The target is dynein gamma chain protein from the Terrabacteria group, possibly a single domain of it.

Target sequence: MCTNGVNTSQFESMIDMADDYVAVGYRWTHKMAHMAEDGGFASASEKLHAAQALLADARALLDEAKLCVEEGVTVSNGITAKRV

Starting binder: MSISEIMWRMIASGDKESQAVVFKALDRILRVSRQAKREGNREFANEILRQAIYTLKESLENVSESDREARARLESLLRQSEEVFNQ

The predicted pose of the binder on its target:
Amino acid sequence: MCTNGVNTSQFESMIDMADDYVAVGYRWTHKMAHMAEDGGFASASEKLHAAQALLADARALLDEAKLCVEEGVTVSNGITAKRV
Amino acid sequence: MSISEIMWRMIASGDKESQAVVFKALDRILRVSRQAKREGNREFANEILRQAIYTLKESLENVSESDREARARLESLLRQSEEVFNQ
């Protein structure tokens, strides 16, 4: 389906692809944090766990982006609803 | 280190949870590219497939010969990805 010249189904699939890549980075960062802990690099491990938290936040934002696309389709179809 | 190198290293590690995450990503690229080709979006499909094919080839070169399950999955994904790429 295309709305405002954008294939919204394809666009949402692109967001899902980005989310999958973030999941790859999350898993890799998790492994690095444990390697750092095992090697006695506590400060590096702490920073890597902090990076994991930021990656989780990124996934939440990607989910929100999908919702915004869906709401844009609703508005483009001439049906206006107040977002509350 | 590129995301493709991270992905094939995760496959080559033999860790099944790491492999599953990467396979999910590669499978989605394949499915999205098929749909893009059906819709005439050839350039987009080929762009995302190029990265996937590179990752699949590198994974096969680096994964243990004894990891038959992973090798079978990689060969299937590579064959299908190249088929779509050549459409």

All structures and outcomes here are computed predictions, not experimental measurements.

## Round 1: Positions 18 and 35

Is the binder's Ser18Asp/Gln35Lys variant expected to keep, gain or lose binding?

Result: It is likely to gain binding, and it becomes the running best.

The starting design has no reliable placement on the target, but this variant does. On the binder's second helix, Asp18 forms salt bridges with the target's Arg27 and Lys31, while Lys35 hydrogen-bonds to the target's Ser9. These polar pairings plausibly anchor the helix, though their separate contributions are unknown.

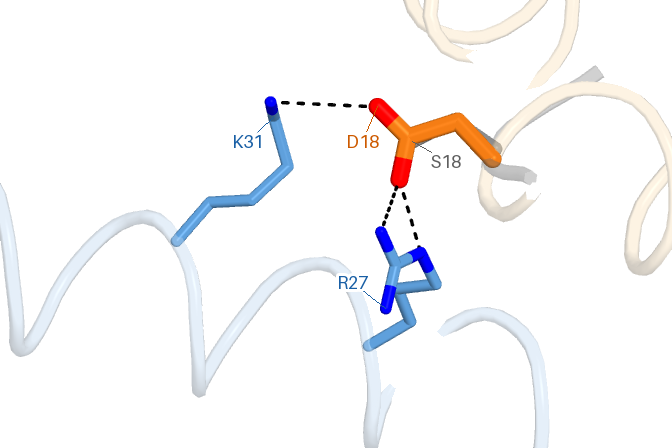
Ser18Asp beside the target's Arg27 and Lys31, with the old side chain gray, the new one orange and target residues blue. Each close-up shows one of several predicted models, with close polar atoms joined by dashes; only those that persist from model to model count as bonds in the text.

## Round 2: Positions 9 and 39

Does Arg9Met/Glu39Gln bind more tightly or more loosely than the running best?

Result: More loosely, by prediction, so it is set aside.

On the first helix, Met9 lies against the target's Trp28 as arginine did. Gln39 grazes the target's Asn7, like the glutamate before it, and also Gln10. The cost may arise elsewhere: the binder's Ala25 and Arg28 stop packing against the target's Asp20, although its Ile3 gains the target's Val24.

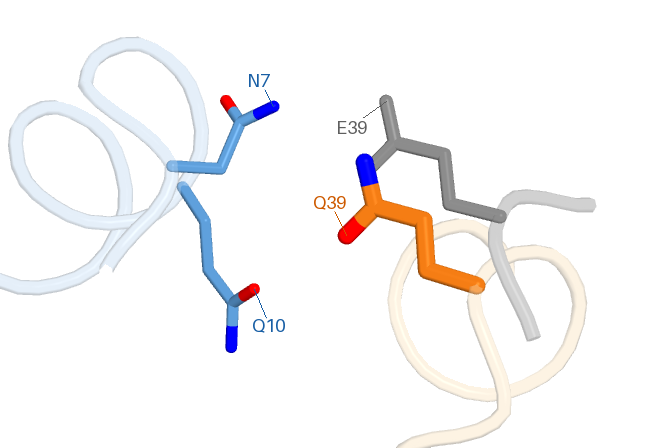
Glu39Gln with the target's Asn7 and Gln10.

## Round 3: Positions 1 and 18

Does Met1Asn/Asp18Pro leave binding intact?

Result: No, it is predicted to impair binding severely.

The variant cannot be placed with confidence. In the running best, Met1 rests on the target's Trp28, and Asp18 pairs with the target's Arg27 and Lys31. Proline removes that negative charge and can disturb a helix, while asparagine is a poorer partner for an aromatic ring. Either could contribute.

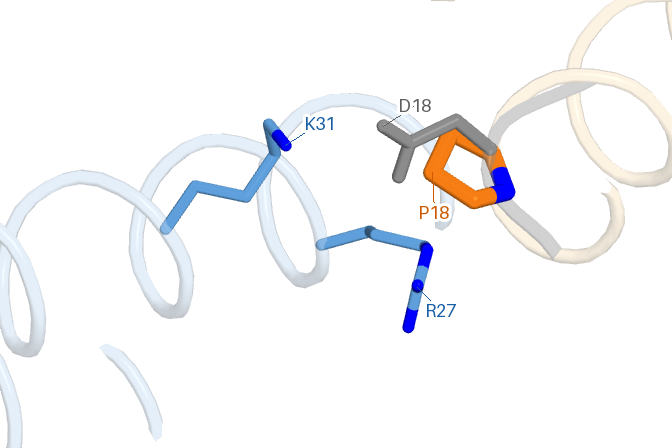
Asp18Pro laid onto the earlier design's pose, near the target's Arg27 and Lys31.

## Round 4: Positions 7 and 28

True or false: Met7Leu/Arg28His makes a weaker binder.

Result: True, it is modelled as far weaker.

Again no dependable pose emerges. The binder's Met7 had packed against the target's Tyr21. Its Arg28 had stretched across the target's Asp16, Met17 and Asp20, with a salt bridge to Asp20. Histidine, shorter and mostly uncharged, probably cannot serve this acidic patch, though the branched leucine may also fit poorly.

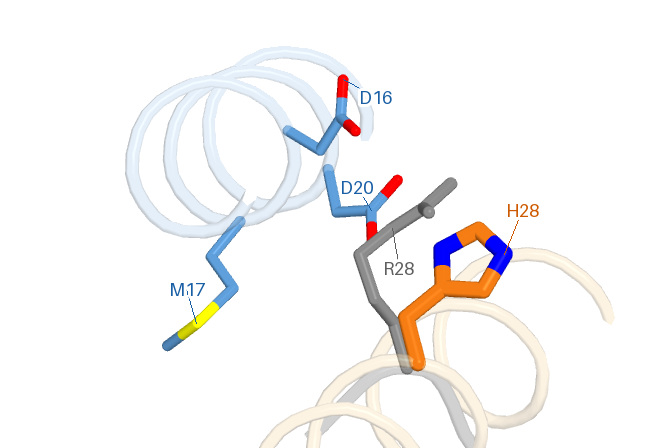
Arg28His laid onto the earlier design's pose, near the target's Asp16, Met17 and Asp20.

## Round 5: Positions 10 and 44

After Met10Leu/Phe44Trp, how well does this binder bind?

Result: Better than before, the prediction says, and both substitutions are carried forward.

Leu10 keeps methionine's packing against the target's Arg27 and Trp28 but gives up Val24. On the third helix, Trp44 retains the target's Gln10 and Met14 and extends to Met17. The larger ring may bury more nonpolar surface, but neither change is tested alone. The binder's Ile29 also stops packing against the target's Tyr21.

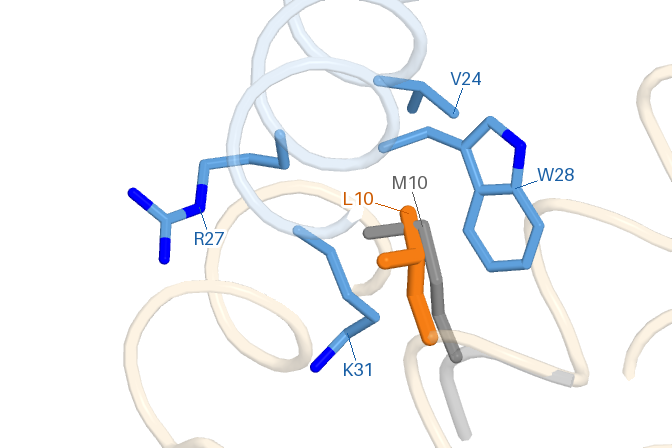
Met10Leu with the target's Val24, Arg27, Trp28 and Lys31.

## Round 6: Positions 10 and 18

What happens to binding when the binder carries Leu10Phe/Asp18Thr?

Result: Predicted binding deteriorates sharply.

The model no longer settles on a pose. Phenylalanine may be too bulky where leucine lay against the target's Arg27 and Trp28. Neutral threonine, for its part, cannot reproduce aspartate's salt bridges to the target's Arg27 and Lys31.

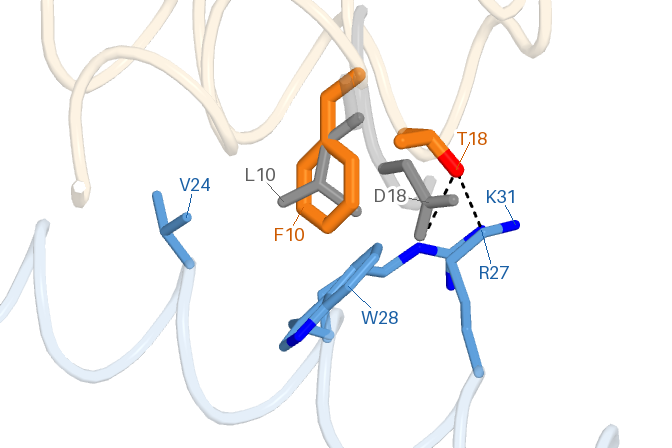
Leu10Phe/Asp18Thr with the target's Val24, Arg27, Trp28 and Lys31.

## Round 7: Positions 7 and 21

Should we expect Met7Phe/Val21Ile to keep, gain or lose binding?

Result: It is predicted to lose some binding.

Phe7 keeps methionine's contact with the target's Val24 and adds Tyr21. Ile21, on the second helix, meets the target's Ala23, Val24 and Arg27 just as valine did. These contacts do not explain the decline, and they show that touching more of the target need not help.

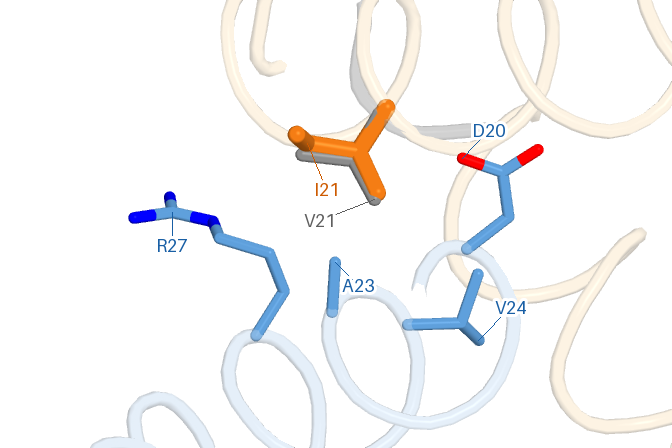
Val21Ile with the target's Asp20, Ala23, Val24 and Arg27.

## Round 8: Positions 15 and 17

Is Asp15Arg/Glu17Arg a tighter or a looser binder than the running best?

Result: Looser, as modelled.

Asp15, in a loop, and Glu17, on the second helix, each formed a salt bridge with the target's Arg27. Now Arg15 merely brushes the target's Lys31, and Arg17 puts positive charge beside the target's Arg27. Trading attraction for repulsion is the likely cause.

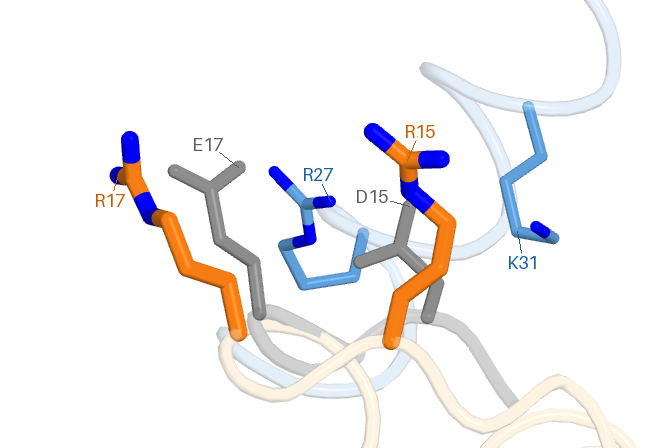
Asp15Arg/Glu17Arg with the target's Arg27 and Lys31.

## Round 9: Positions 7 and 35

Does binding survive Met7Gln/Lys35Tyr unharmed?

Result: No, computed binding is impaired.

Methionine packed against the target's Val24, whereas polar Gln7 only skims Val24 and Tyr21. Tyr35 drops the hydrogen bond to the target's Ser9 and finds no lasting partner. The binder's Val32 also loses the target's Ser13. Leu10 gains the target's Lys31, apparently too little to compensate.

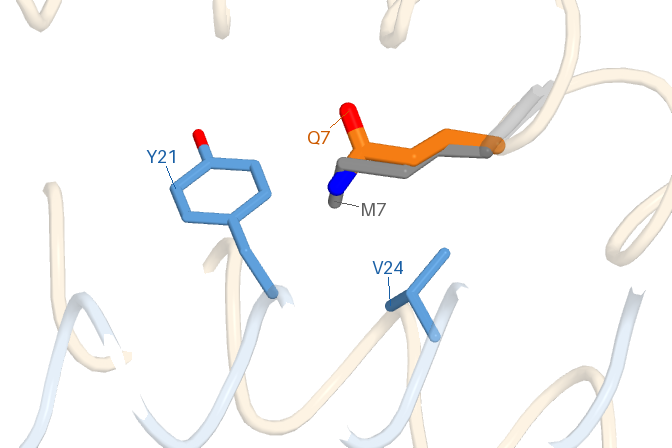
Met7Gln with the target's Tyr21 and Val24.

## Round 10: Positions 10 and 13

True or false: Leu10Ile/Ser13Asn weakens binding.

Result: True, and the predicted loss is large.

Ile10 holds the target's Trp28 but loses Arg27. Asn13 remains marginal, brushing the target's Trp28 as well as Lys31. Salt bridges vanish between the binder's Asp15 and the target's Arg27, and between its Asp18 and the target's Lys31. Isoleucine branches closer to the backbone than leucine, which might unsettle this charged cluster, though asparagine could share the blame.

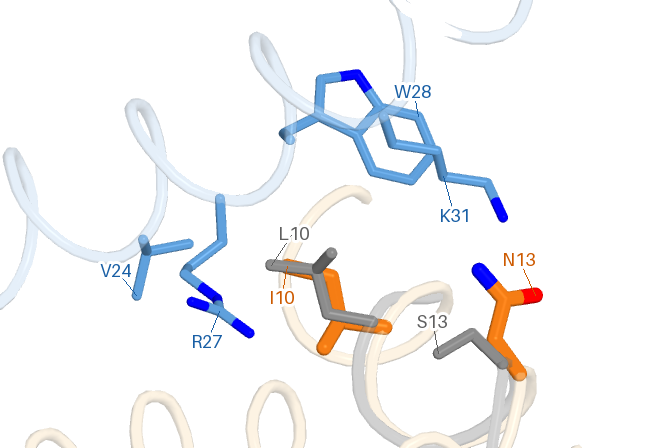
Leu10Ile/Ser13Asn with the target's Val24, Arg27, Trp28 and Lys31.

## Round 11: Positions 6 and 13

How well does the binder bind after Ile6Leu/Ser13Asp?

Result: About as well as before, by prediction, and the running best stands.

Leu6 packs against the target's Trp28 as isoleucine did. Asp13 turns serine's faint contact with the target's Lys31 into a salt bridge, and Ile3 gains the target's Val24. However, the target's Arg27 loses packing from Leu10 and its salt bridge with Asp15, so gains and losses may cancel.

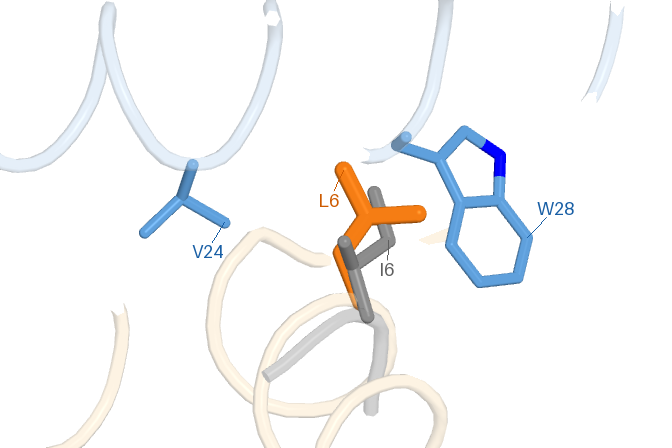
Ile6Leu with the target's Val24 and Trp28.

## Round 12: Positions 10 and 35

What does Leu10Glu/Lys35Arg do to binding?

Result: Binding is expected to deteriorate greatly.

No credible pose remains. Although the target's Arg27 is nearby, glutamate puts a charge where leucine covered the target's Trp28, and burying it may be costly. Arg35 keeps lysine's charge, but whether it can still bond to the target's Ser9 is unknown.

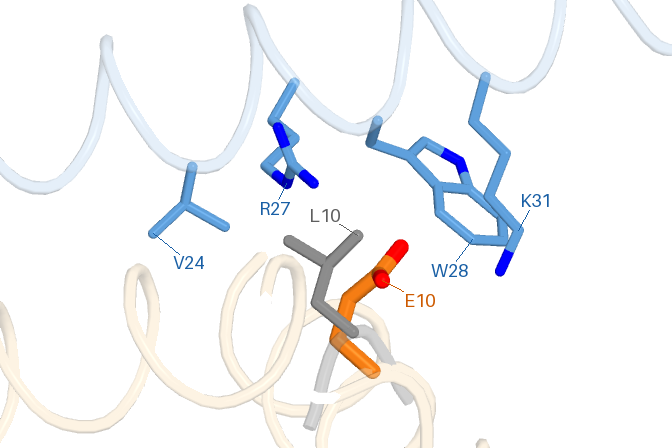
Leu10Glu with the target's Val24, Arg27, Trp28 and Lys31.

## Round 13: Positions 9 and 48

Will Arg9Lys/Ile48Val keep, gain or lose binding?

Result: It is expected to lose binding.

Lys9 still lies against the target's Trp28, though without arginine's flat, stackable end. On the third helix, the smaller Val48 hardly reaches the target's Met17, which isoleucine packed against. The binder's Val32 also loses the target's Ser13. Looser packing in this region is a plausible cause.

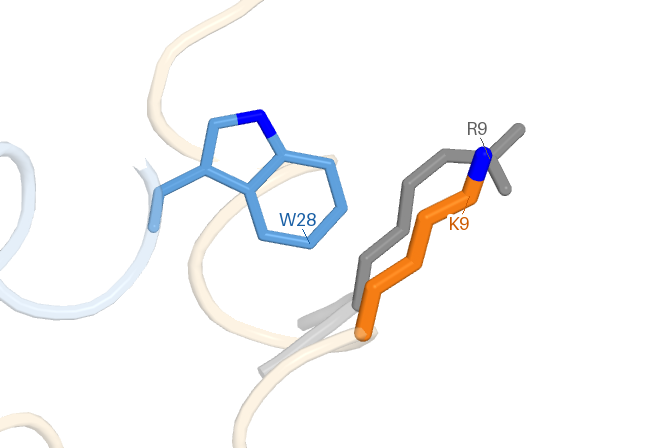
Arg9Lys with the target's Trp28.

## Round 14: Positions 4 and 52

Does Ser4Phe/Ala52Gly tighten or loosen binding?

Result: It tightens predicted binding and becomes the running best.

Ser4, on the first helix, had no consistent partner, whereas Phe4 packs against the target's Tyr21. Along the same helix, Ile3 gains the target's Val24 and Leu10 gains Lys31. Position 52 has no stable target contact before or after. The aromatic pairing is the more obvious explanation, but an indirect effect of glycine cannot be excluded.

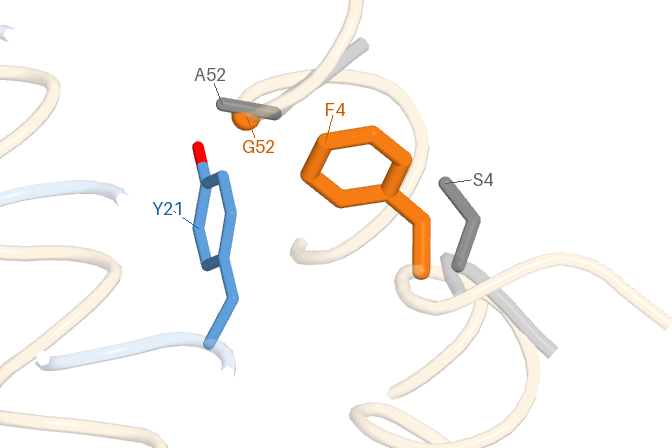
Ser4Phe/Ala52Gly with the target's Tyr21.

## Round 15: Positions 21 and 22

Does Val21His/Val22Ile preserve binding?

Result: No, modelled binding suffers badly.

Val21 sat against the target's Ala23, Val24 and Arg27, and His21 retains only Arg27. A polar ring probably suits this small nonpolar patch poorly. Ile22 packs more fully against the target's Val24 than valine did, and Glu17 gains packing against the target's Arg27, without rescuing the variant.

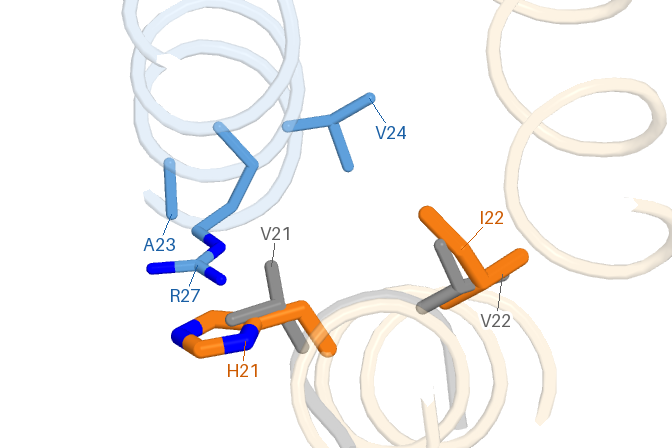
Val21His/Val22Ile with the target's Ala23, Val24 and Arg27.

## Round 16: Positions 24 and 28

True or false: Lys24Arg/Arg28Lys yields a weaker binder.

Result: True, a much weaker one by prediction.

Arg24 escapes lysine's closeness to the target's positive Arg59 but only grazes Asp20. Lys28 packs against the target's Asp16 alone, losing Met17, Asp20 and arginine's salt bridges to Asp16 and Asp20. A new hydrogen bond from Glu39 to the target's Ser9 does not make up for this. Position 28 seems to need arginine's reach and forked end as well as its charge.

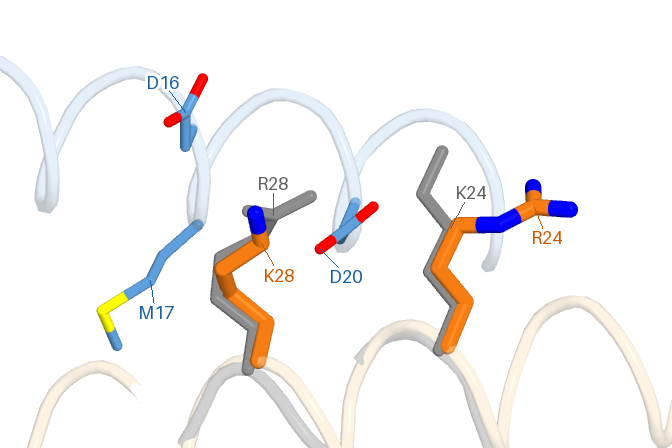
Lys24Arg/Arg28Lys with the target's Asp16, Met17 and Asp20.

## Round 17: Positions 29 and 55

With Ile29Ala/Thr55Val, how well does the binder bind?

Result: Computed binding stays about the same, and the substitutions are not kept.

Ile29 only brushed the target's Met17 and Tyr21, so alanine has little to give up. Position 55 makes no persistent target contact as threonine or valine. The binder's Asn41 loses its hydrogen bond to the target's Gln10, with little apparent net cost.

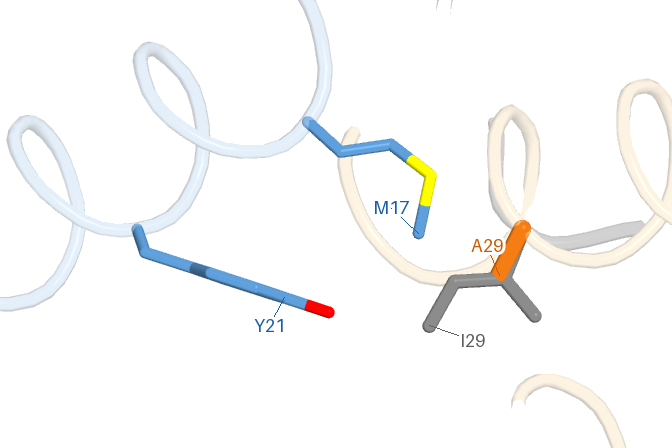
Ile29Ala with the target's Met17 and Tyr21.

## Round 18: Positions 15 and 18

What becomes of binding with Asp15Gln/Asp18His?

Result: It falls steeply in the prediction.

Gln15 loses aspartate's light contact with the target's Arg27 and Lys31. His18 scarcely reaches Arg27 and forms no salt bridge, and Leu10 slips off the target's Lys31. As with proline and threonine at position 18, removing negative charge from this basic patch is a likely cause.

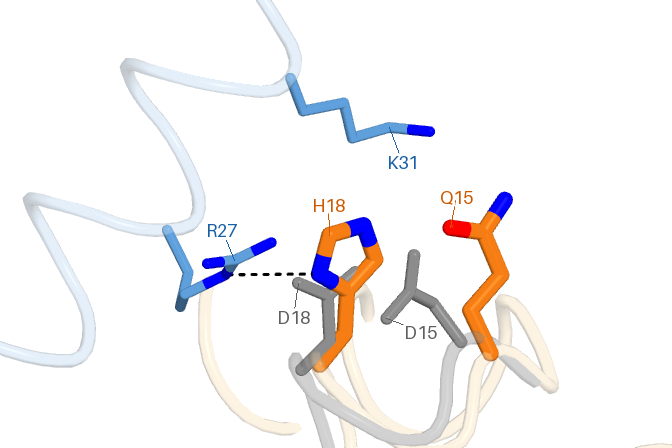
Asp15Gln/Asp18His with the target's Arg27 and Lys31.

## Round 19: Positions 22 and 44

Is Val22Ile/Trp44Leu expected to keep, gain or lose binding?

Result: It is likely to lose a great deal.

The variant's placement is uncertain. Leucine probably cannot cover the target's Gln10 and Met14 as tryptophan did. However, Val22, which lightly touched the target's Val24, also became isoleucine in the much poorer variant of round 15, so that substitution may share responsibility.

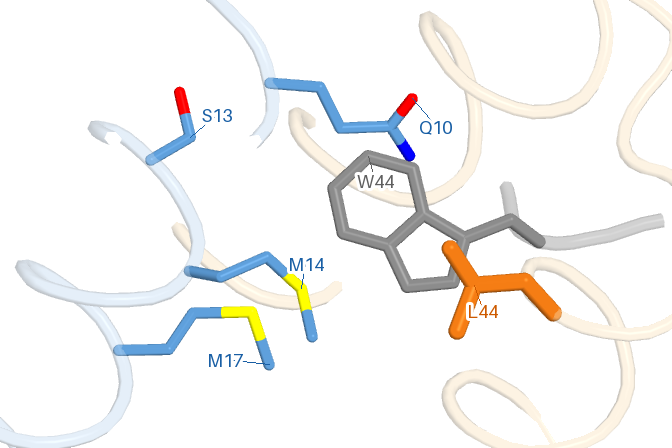
Trp44Leu with the target's Gln10, Ser13, Met14 and Met17.

## What the predictions favor

The best design comes from round 14 and carries Ser4Phe/Met10Leu/Ser18Asp/Gln35Lys/Phe44Trp/Ala52Gly. It has a confidently modelled interface and is predicted to bind far better than the start.

Final binder: MSIFEIMWRLIASGDKEDQAVVFKALDRILRVSRKAKREGNREWANEILRQGIYTLKESLENVSESDREARARLESLLRQSEEVFNQ

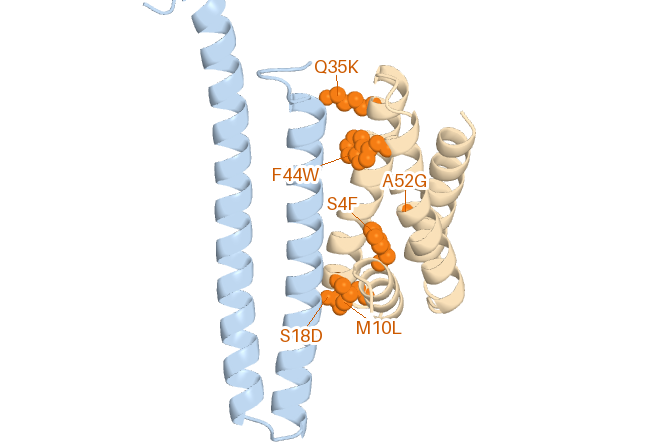
The whole final complex, with the target pale blue, the binder pale orange and side chains that differ from the start shown as orange spheres.

Because substitutions come in pairs, preferences at single positions remain inferences. The predictions favor matching the target's charged patches: Asp18, supported by Glu17, faces the target's Arg27 and Lys31, while Arg28 spans its Asp16 and Asp20. Lys35 supplies a hydrogen bond to the target's Ser9.

They also favor well-fitted nonpolar cover. The binder's Ile3, Phe4 and Met7 cover the target's Tyr21 and Val24 region, and Ile6, Arg9 and Leu10 surround its Trp28. The compact Val21 fits against the target's Ala23 and Val24. On the third helix, aromatic Trp44 covers the target's Gln10 and Met14, and Ile48 reaches its Met17.

The predictions argue against removing or reversing negative charge near the target's Arg27, replacing Arg28 even with lysine, putting polar side chains at binder positions 7, 10 or 21, and shrinking positions 44 or 48. Hydrophobicity alone seems insufficient, since variants with phenylalanine at 7 or 10, or isoleucine at 10, 21 or 22, all fare worse.